Notes on a nanobody against a Kribbella acetyltransferase domain

The target is an N-acetyltransferase domain-containing protein from the bacterium Kribbella. Enzymes of this family typically move an acetyl group from acetyl-coenzyme A onto a substrate. The binder is a nanobody, a single antibody domain that makes most of its contacts through three loops, CDR1 to CDR3. Residues in both chains are numbered sequentially, not by an antibody scheme.

Target sequence: MDVEVLTEDDWKLLQDLRLRALEESPDAFLSKADTGRAGDEAHWRGRCTRDVWVVARTGRQVIGIACSNQDSEQPPYSRHIESVWVDPEHREKGVLRAMLAYLVELEPDVRDWFVWVLDGNELAREVYEHLGFETTGERQTPAGAFGRSEERLKLAEEGIPDPADRGLLP

Starting nanobody: QVQLVESGGGLVQAGGSLRLSCVVSGSISNTLSSGWYRQAPGKQRELVAAINFNGGIYYVDSVKGRFTISKDNAKKTVYLQMNSLKPEDTADYFCNLILRTRHGARVWGQGTQVTVSS

The predicted pose of the binder on its target:
């Protein structure tokens, strides 16, 4: 299994993966911008450069995607993990751990890693808690979620292993 | 292919200053992270300072207030200004870039030695 970072030229791949992920994992909450601009090339190119996207592969098959997003209303050293999808046939096989570890390696200046977990999505919550995320007590209700709320979790200092320490030397 | 060349290391008395430079044979405006690492003998390499693509800056606690990282895109250079140097800062200093490429390349320089005498 290999993890790769997307570039702007990967915008079509990102578009296809995001649309597939929403179709196959409908428990994901609505993305405000992606829903309204799903066919817009400039939108997806902007997402590729404004955020840090990683994909996991086995051979040529993409089996996972995740995003590191900086919220402009948050401190510049914080990120949210967003748009997580793992191929159902590859779940519980370390795919998400590998993608998140790579995102942490790619952004060494980030001090605080967050994720929002929708109420009732106990499977996702258990997965993030296993990876070392802990509740912050912060909550929000995303627009278009039919009144459902979500809770913010924060990566504990001892969460997700740092593979950068093992492969940094030339 | 991107290459990095560090310079500016040397021997300095405690309390002194040095400015490290890292010249890049490519653009630094599209990197995910530009940083300086150091490695003392017998120790693991540690991140000292970094600038991310959104302008965020990191310093390890032991250098906060003494070291300043900056970059100059026109000169393709990443700097580390080191003030109030201590013997504990003695190490090989390595420039590092993390590139936004399909394979997520880390690029290292060969390092520059900093020795701080008491």
């Amino acid at each position: 299994m290999d993890v790769e970072v997307l570039t702007e030229d990967d915008w079509k791949l990102l578009q296809d993966l995001r649309l597939r992920a929403l179709e196959e994992s409908p428990d994901a909450f609505l993305s405000k911008a992606d829903t309204g601009r799903a066919g817009d090339e400039a939108h997806w190119r902007g997402r590729c450069t404004r955020d840090v996207w990683v994909v996991a592969r086995t051979g040529r098959q993409v089996i996972g995607i995740a995003c590191s997003n900086q919220d402009s209303e948050q401190p510049p050293y914080s990120r949210h993990i967003e748009s997580v999808w793992v191929d159902p046939e590859h779940r519980e096989k370390g795919v998400l751990r590998a993608m998140l570890a790579y995102l942490v390696e790619l952004e060494p200046d980030v001090r605080d890693w967050f994720v929002w977990v929708l109420d009732g999505n106990e499977l996702a919550r258990e997965v993030y808690e296993h990876l070392g995320f802990e509740t912050t007590g912060e909550r929000q209700t995303p627009a278009g979620a039919f009144g459902r709320s979500e809770e913010r979790l924060k990566l504990a200092e001892e969460g997700i292993p740092d593979p950068a320490d093992r492969g940094l030397l030339p | 292919q991107v290459q990095l060349v560090e310079s500016g290391g040397g021997l300095v008395q405690a309390g002194g200053s040095l400015r490290l430079s890292c010249v890049v044979s490519g653009s630094i405006s599209n990197t995910l992270s530009s940083g300086w690492y150091r490695q003392a003998p017998g120790k693991q390499r540690e991140l000292v300072a970094a600038i991310n693509f959104n302008g965020g800056i990191y310093y390890v606690d032991s250098v906060k207030g003494r070291f300043t990282i900056s970059k100059d895109n026109a000169k393709k250079t990443v700097y580390l200004q080191m003030n109030s140097l201590k013997p504990e800062d003695t190490a090989d200093y390595f420039c590092n870039l993390i590139l936004r490429t399909r394979h997520g390349a880390r690029v290292w320089g060969q390092g520059t030695q900093v020795t701080v005498s008491s």

The site combines greasy and charged surface. The target's Val52, Leu106 and Pro108 offer nonpolar contacts, while its Glu4, Asp10, Glu105 and Asp109 carry negative charge, with Arg111 close by. In the starting nanobody, Leu32, Ser33 and Ile98 covered Leu106 and Pro108, Phe53 lay against Val52, and Asn52 hydrogen-bonded to Asp109. Arg100 reached the backbone of the target's Cys48, Thr49 and Asp51, and Arg102 and Arg106 paired with Asp10 and Glu105.

No structure or outcome below was measured: all are computer predictions, and whether any of these designs truly binds is unknown. Each design was compared with the running best, which at first was the starting nanobody.

What was modeled first was leucine 32 to tyrosine with arginine 102 to threonine, and the pair appeared to impair predicted binding severely. Leu32 had rested on the target's Leu106, and Arg102 had touched Glu4 and formed a salt bridge with Asp10. The new complex could not be placed with confidence. Threonine carries no charge, so losing the salt bridge may have contributed. The starting nanobody remained the running best.

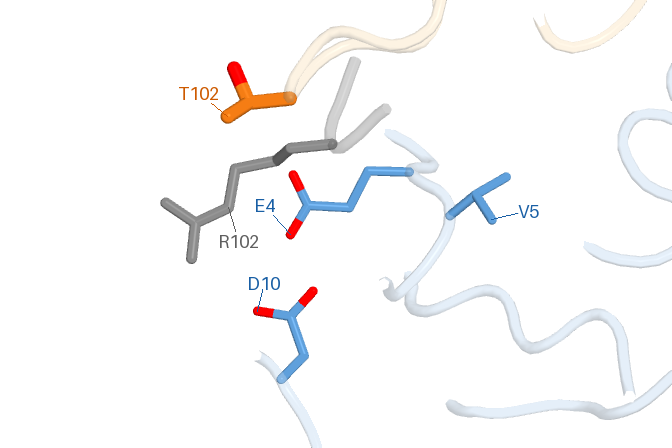
Arginine 102 to threonine in close-up, old side chain gray, new one orange, and the target's Glu4, Val5 and Asp10 blue. In every panel, a dashed line is a polar contact in that particular model; a bond that most other predictions lack is treated as absent in the text.

Predicted binding after isoleucine 98 to tyrosine and arginine 100 to leucine was, tentatively, much reduced. Ile98 had covered the target's Leu106 and Pro108, while Arg100 had hydrogen-bonded to the backbone of Cys48, Thr49 and Asp51. No reliable pose emerged. Leucine cannot make such hydrogen bonds through its side chain, a likely part of the cost. Neither substitution was kept.

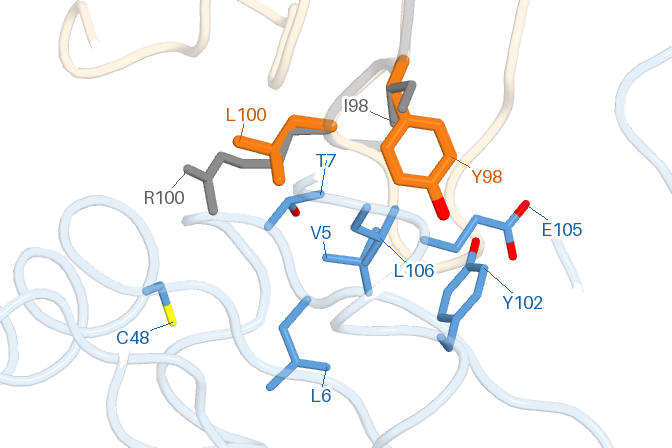
Isoleucine 98 to tyrosine and arginine 100 to leucine, laid onto the earlier design's pose, near the target's Thr7, Cys48, Leu106 and neighbors.

Next came leucine 32 to methionine and phenylalanine 53 to leucine. Predicted outcome: a large loss of affinity. Before the change, Leu32 met the target's Leu106 and Phe53 met Val52. Both replacements are nonpolar, so greasiness alone was evidently not enough, though the contacts do not show why. The running best stood.

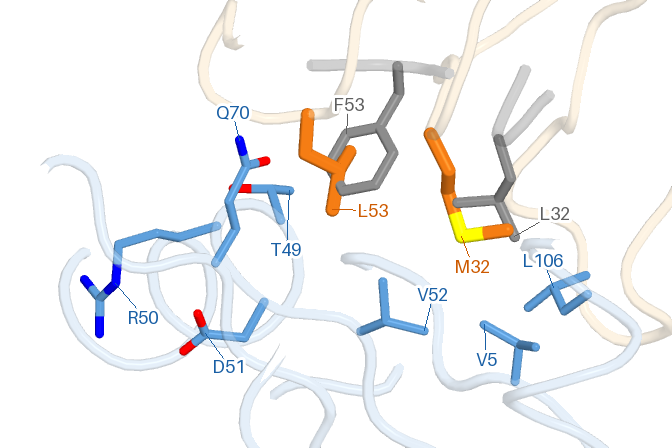
Leucine 32 to methionine and phenylalanine 53 to leucine, with the target's Arg50, Val52, Leu106 and neighbors.

The predicted affinity of the variant with phenylalanine 53 to arginine and arginine 100 to threonine decreased sharply. The first substitution put a charge where an aromatic ring had met the target's Val52. The second removed the long side chain that had reached the backbone of Cys48, Thr49 and Asp51. Either could plausibly hurt, and the pair cannot separate them. The design was dropped.

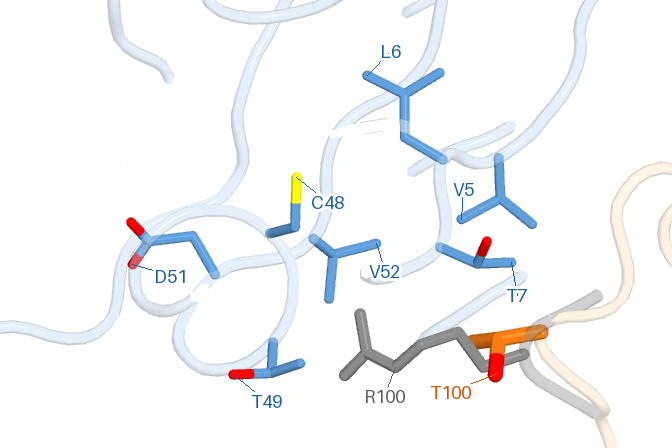
Arginine 100 to threonine, laid onto the earlier design's pose, with the target's Cys48, Thr49, Asp51 and neighbors.

Asparagine 54 to leucine and tyrosine 58 to asparagine were evaluated together, and the result was a tighter predicted binder than the running best. Position 54 exchanged a hydrogen bond to the target's Gln70 for nonpolar contact with the same residue. Position 58 went from solid contact with Asp109 to only a light touch on Asp109 and Arg111, while the binder's Ala50 now met Asp109. Perhaps the smaller Asn58 made room for that. Both substitutions were carried forward.

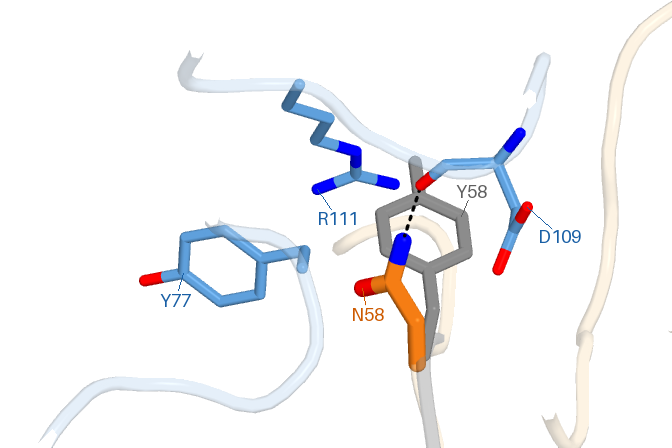
Tyrosine 58 to asparagine, with the old binder laid onto the new pose, near the target's Tyr77, Asp109 and Arg111.

What was modeled next was asparagine 58 to alanine alone, and it appeared to leave predicted binding about the same. Ala58 rested on the target's Asp109, and the binder's Arg100 gained contact with Val5. Since Asn58 had made only slight contact, there was probably little to lose. Asn58 stayed in the running best.

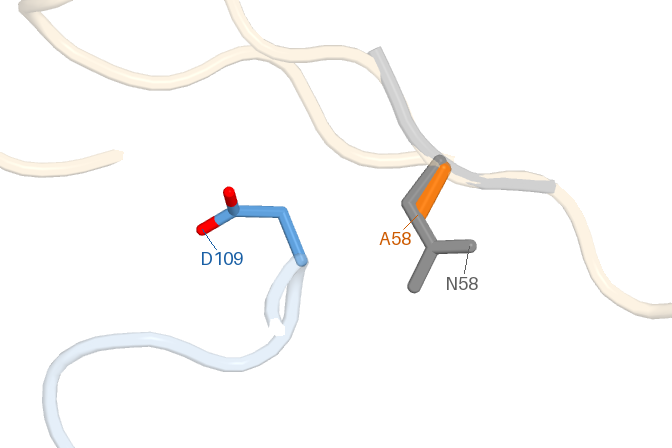
Asparagine 58 to alanine, with the old binder laid onto the new pose, near the target's Asp109.

Predicted binding after alanine 105 to glutamate and arginine 106 to lysine was, tentatively, improved. Residue 105 had no steady target contact before or after. In the running best, Arg106 had only grazed the target's Glu105 and Leu169; Lys106 settled against Glu105 and formed a salt bridge. That pairing of opposite charges may explain the gain, but the two substitutions were not tested apart. Both were kept.

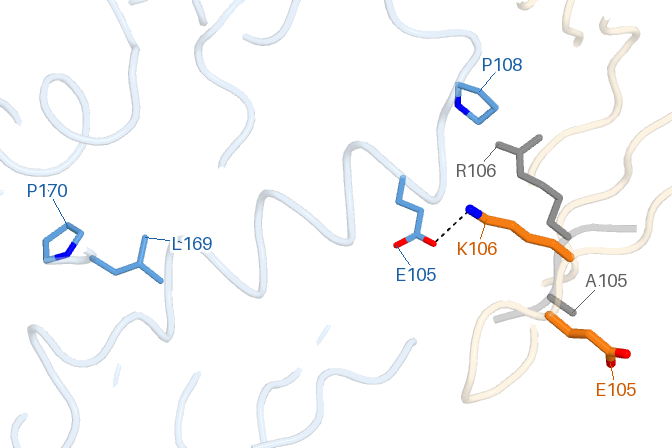
Alanine 105 to glutamate and arginine 106 to lysine, with the target's Glu105, Pro108, Leu169 and Pro170.

Then came serine 33 to threonine, by itself. Predicted outcome: a gain of affinity. Contact with the target's Pro108 remained, and the threonine side chain added a hydrogen bond to the backbone of Leu106. Threonine is serine with one more methyl group, which may have added nonpolar contact too. Thr33 joined the running best.

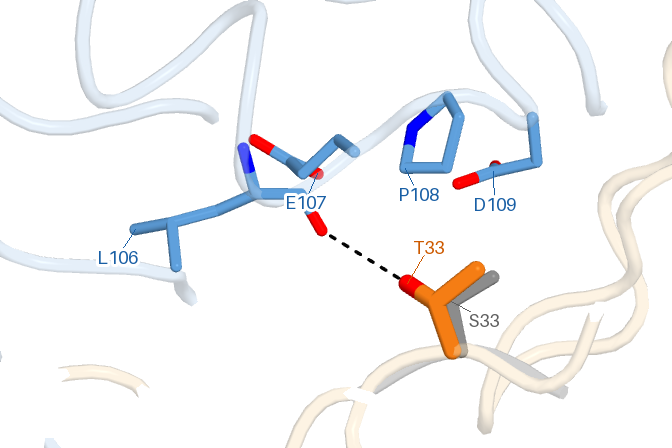
Serine 33 to threonine, with the target's Leu106, Glu107, Pro108 and Asp109.

The predicted affinity of the variant with arginine 102 to lysine and glycine 104 to glutamate fell steeply. Arg102 had contacted the target's Glu4 and shared a backbone-to-backbone hydrogen bond with Val5; the backbone of Gly104 had bonded to Tyr102. The pose became unreliable. Lysine keeps the positive charge, so charge at 102 did not rescue the pair. Glutamate's added bulk may have been a problem. Neither was retained.

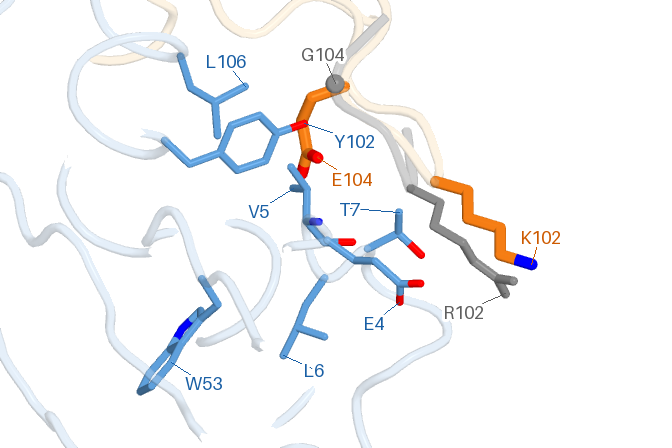
Arginine 102 to lysine and glycine 104 to glutamate, laid onto the earlier design's pose, near the target's Glu4, Val5, Tyr102 and neighbors.

Asparagine 52 to lysine and glycine 104 to arginine were evaluated next, and together they gave a far looser predicted binder than the running best. Asn52 had hydrogen-bonded to the target's Gln70 and Asp109, and Gly104 had again offered its backbone to Tyr102. A positive charge might seem welcome beside Asp109, yet no dependable pose was found. Crowding by the large side chain at 104 is one possible reason. The running best was unchanged.

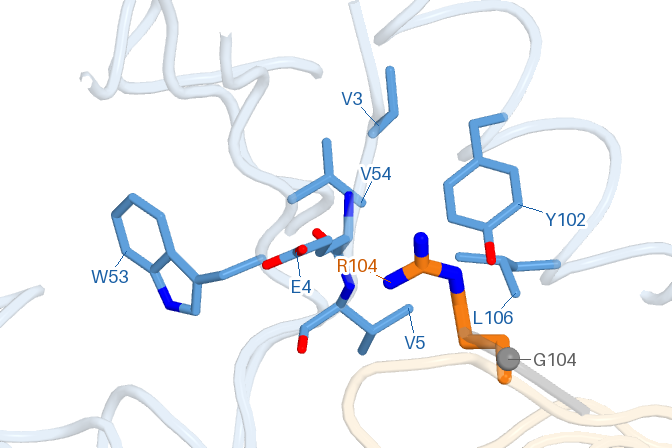
Glycine 104 to arginine, laid onto the earlier design's pose, with the target's Glu4, Trp53, Tyr102 and neighbors.

What was modeled here was isoleucine 98 to valine alone, and it appeared to impair predicted binding, plainly but less drastically. Val98 still met the target's Leu106 but lost Pro108. Thr33 also lost its contacts with Leu106 and Pro108, although Leu47, Leu54 and Lys106 gained some elsewhere. Valine is slightly smaller, so it probably filled the nonpolar patch less well. Ile98 was restored.

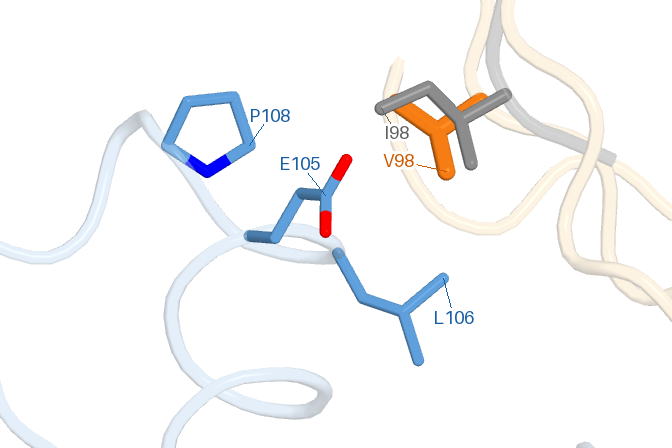
Isoleucine 98 to valine, with the target's Glu105, Leu106 and Pro108.

Predicted binding after asparagine 52 to arginine and threonine 101 to tryptophan was, tentatively, greatly reduced. Asn52 had bonded to the target's Gln70 and Asp109, whereas Thr101 had only brushed Val5 and Thr7. With no trustworthy pose, the contacts cannot say which substitution did the harm. Tryptophan's size is one suspect. Both were discarded.

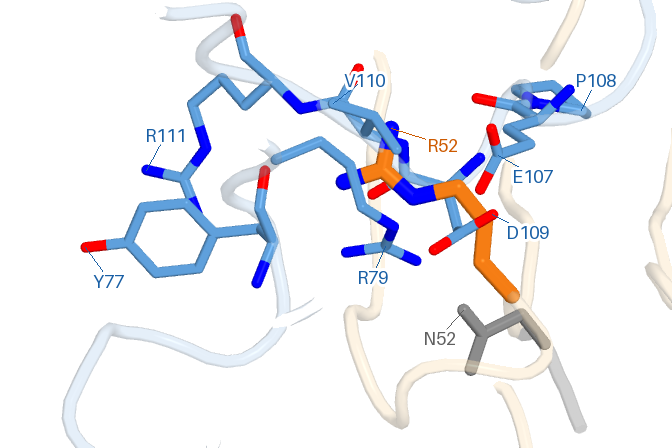
Asparagine 52 to arginine, laid onto the earlier design's pose, near the target's Tyr77, Asp109, Arg111 and neighbors.

Next were asparagine 52 to alanine and arginine 102 to methionine. Predicted outcome: a large loss of affinity. Ala52 still touched the target's Asp109 but gave up the hydrogen bonds to it and to Gln70. Met102 kept both the contact with Glu4 and the backbone bond to Val5, while Phe53 lost Val52. The missing polar bonds may matter, but the surviving contacts do not fully explain so large a drop. The running best held.

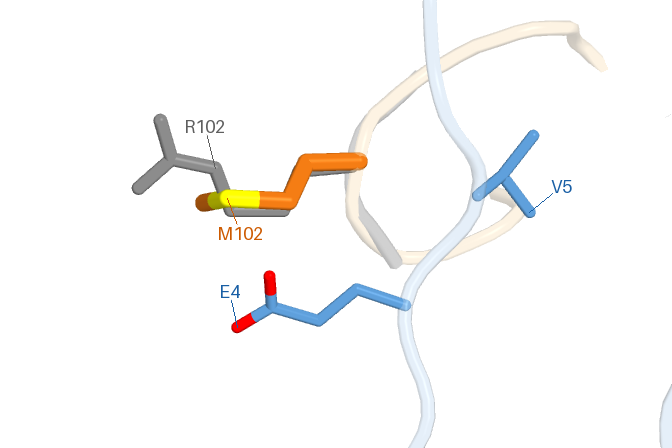
Arginine 102 to methionine, with the target's Glu4 and Val5.

The predicted affinity of the variant with glycine 56 to tyrosine and arginine 102 to phenylalanine decreased severely. Gly56 had just touched the target's Pro76 and Asp109, and Arg102 had met Glu4 and Val5. The model lost confidence in the pose. Phenylalanine gives up the positive charge near Glu4, a possible factor, though Tyr56 may share the blame. Neither was kept.

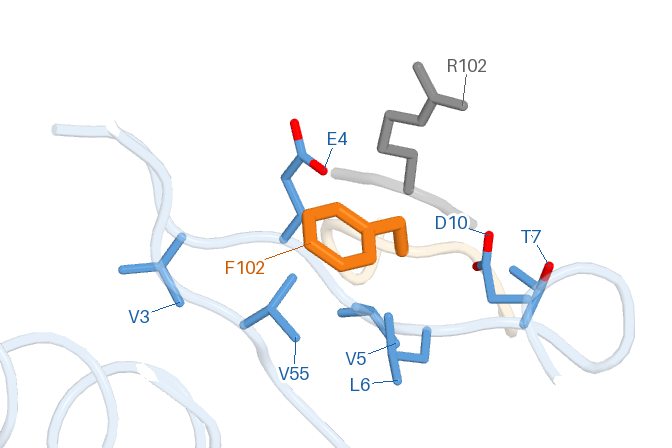
Arginine 102 to phenylalanine, laid onto the earlier design's pose, with the target's Glu4, Val5, Asp10 and neighbors.

Phenylalanine 53 to tyrosine and glycine 55 to alanine were evaluated together, and the result was a tighter predicted binder than the running best. Tyr53 kept contact with the target's Val52, added Arg50, and hydrogen-bonded to the backbone of Arg50. Residue 55 had no steady contact either way. Asn58 gained a hydrogen bond to Asp109, while Thr33 lost its bond to Leu106 and Asn52 its bond to Gln70. Tyrosine keeps the ring and adds a polar hydroxyl, a plausible source of the gain. Both were carried forward.

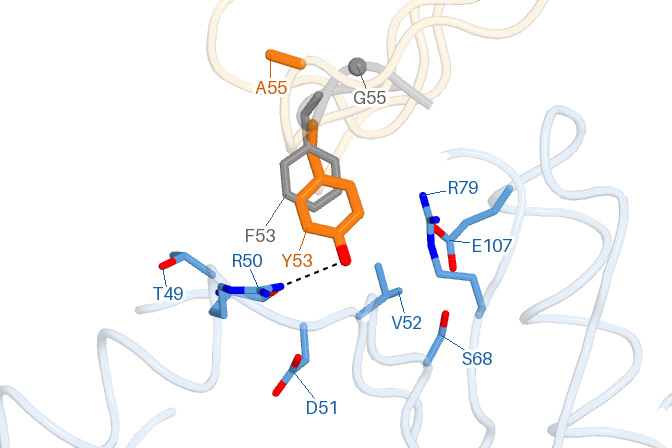
Phenylalanine 53 to tyrosine and glycine 55 to alanine, with the target's Arg50, Val52, Glu107 and neighbors.

This last design was the overall best, predicted to bind far better than the starting nanobody and placed with confidence. It carries Thr33, Tyr53, Leu54, Ala55, Asn58, Glu105 and Lys106.

Final nanobody: QVQLVESGGGLVQAGGSLRLSCVVSGSISNTLTSGWYRQAPGKQRELVAAINYLAGINYVDSVKGRFTISKDNAKKTVYLQMNSLKPEDTADYFCNLILRTRHGEKVWGQGTQVTVSS

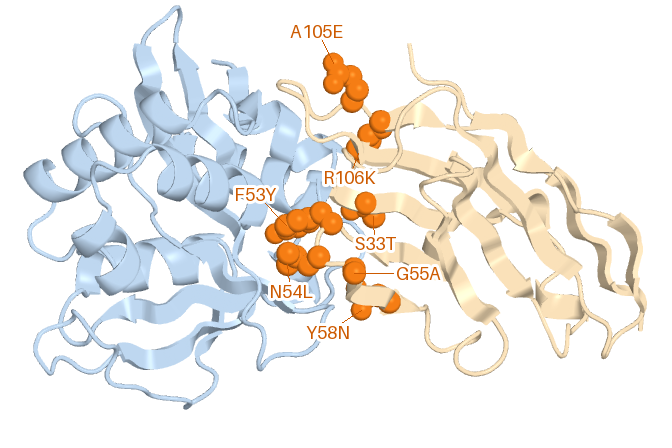
The whole final complex, target pale blue and binder pale orange, with side chains that differ from the start as orange spheres.

What does this target want from a binder? The predictions favor a nonpolar patch facing its Leu106 and Pro108. Ile98 is the clearest case, since valine alone cost affinity. Leu32 also belongs there, though its replacements were tried only in pairs. Threonine at 33 was favored over serine on its own, but its hydrogen bond did not persist in the final design, so that bond may not be essential.

At 53, an aromatic side chain that can also hydrogen-bond looks best: tyrosine came with a gain, while leucine and arginine came with losses, always alongside another substitution. Leucine at 54 suits contact with Gln70, and position 58 tolerates asparagine or alanine.

Near the acidic residues, the predictions favor Lys106 beside Glu105, Asn52 beside Asp109, and Arg102 beside Glu4. Arg100 appears valuable for reaching the backbone of Cys48, Thr49 and Asp51. Every replacement tried at 52, 100 or 102 accompanied a large predicted loss, but always in a pair, so their individual importance remains an inference. The same caution applies to avoiding large side chains at 56, 101 and 104.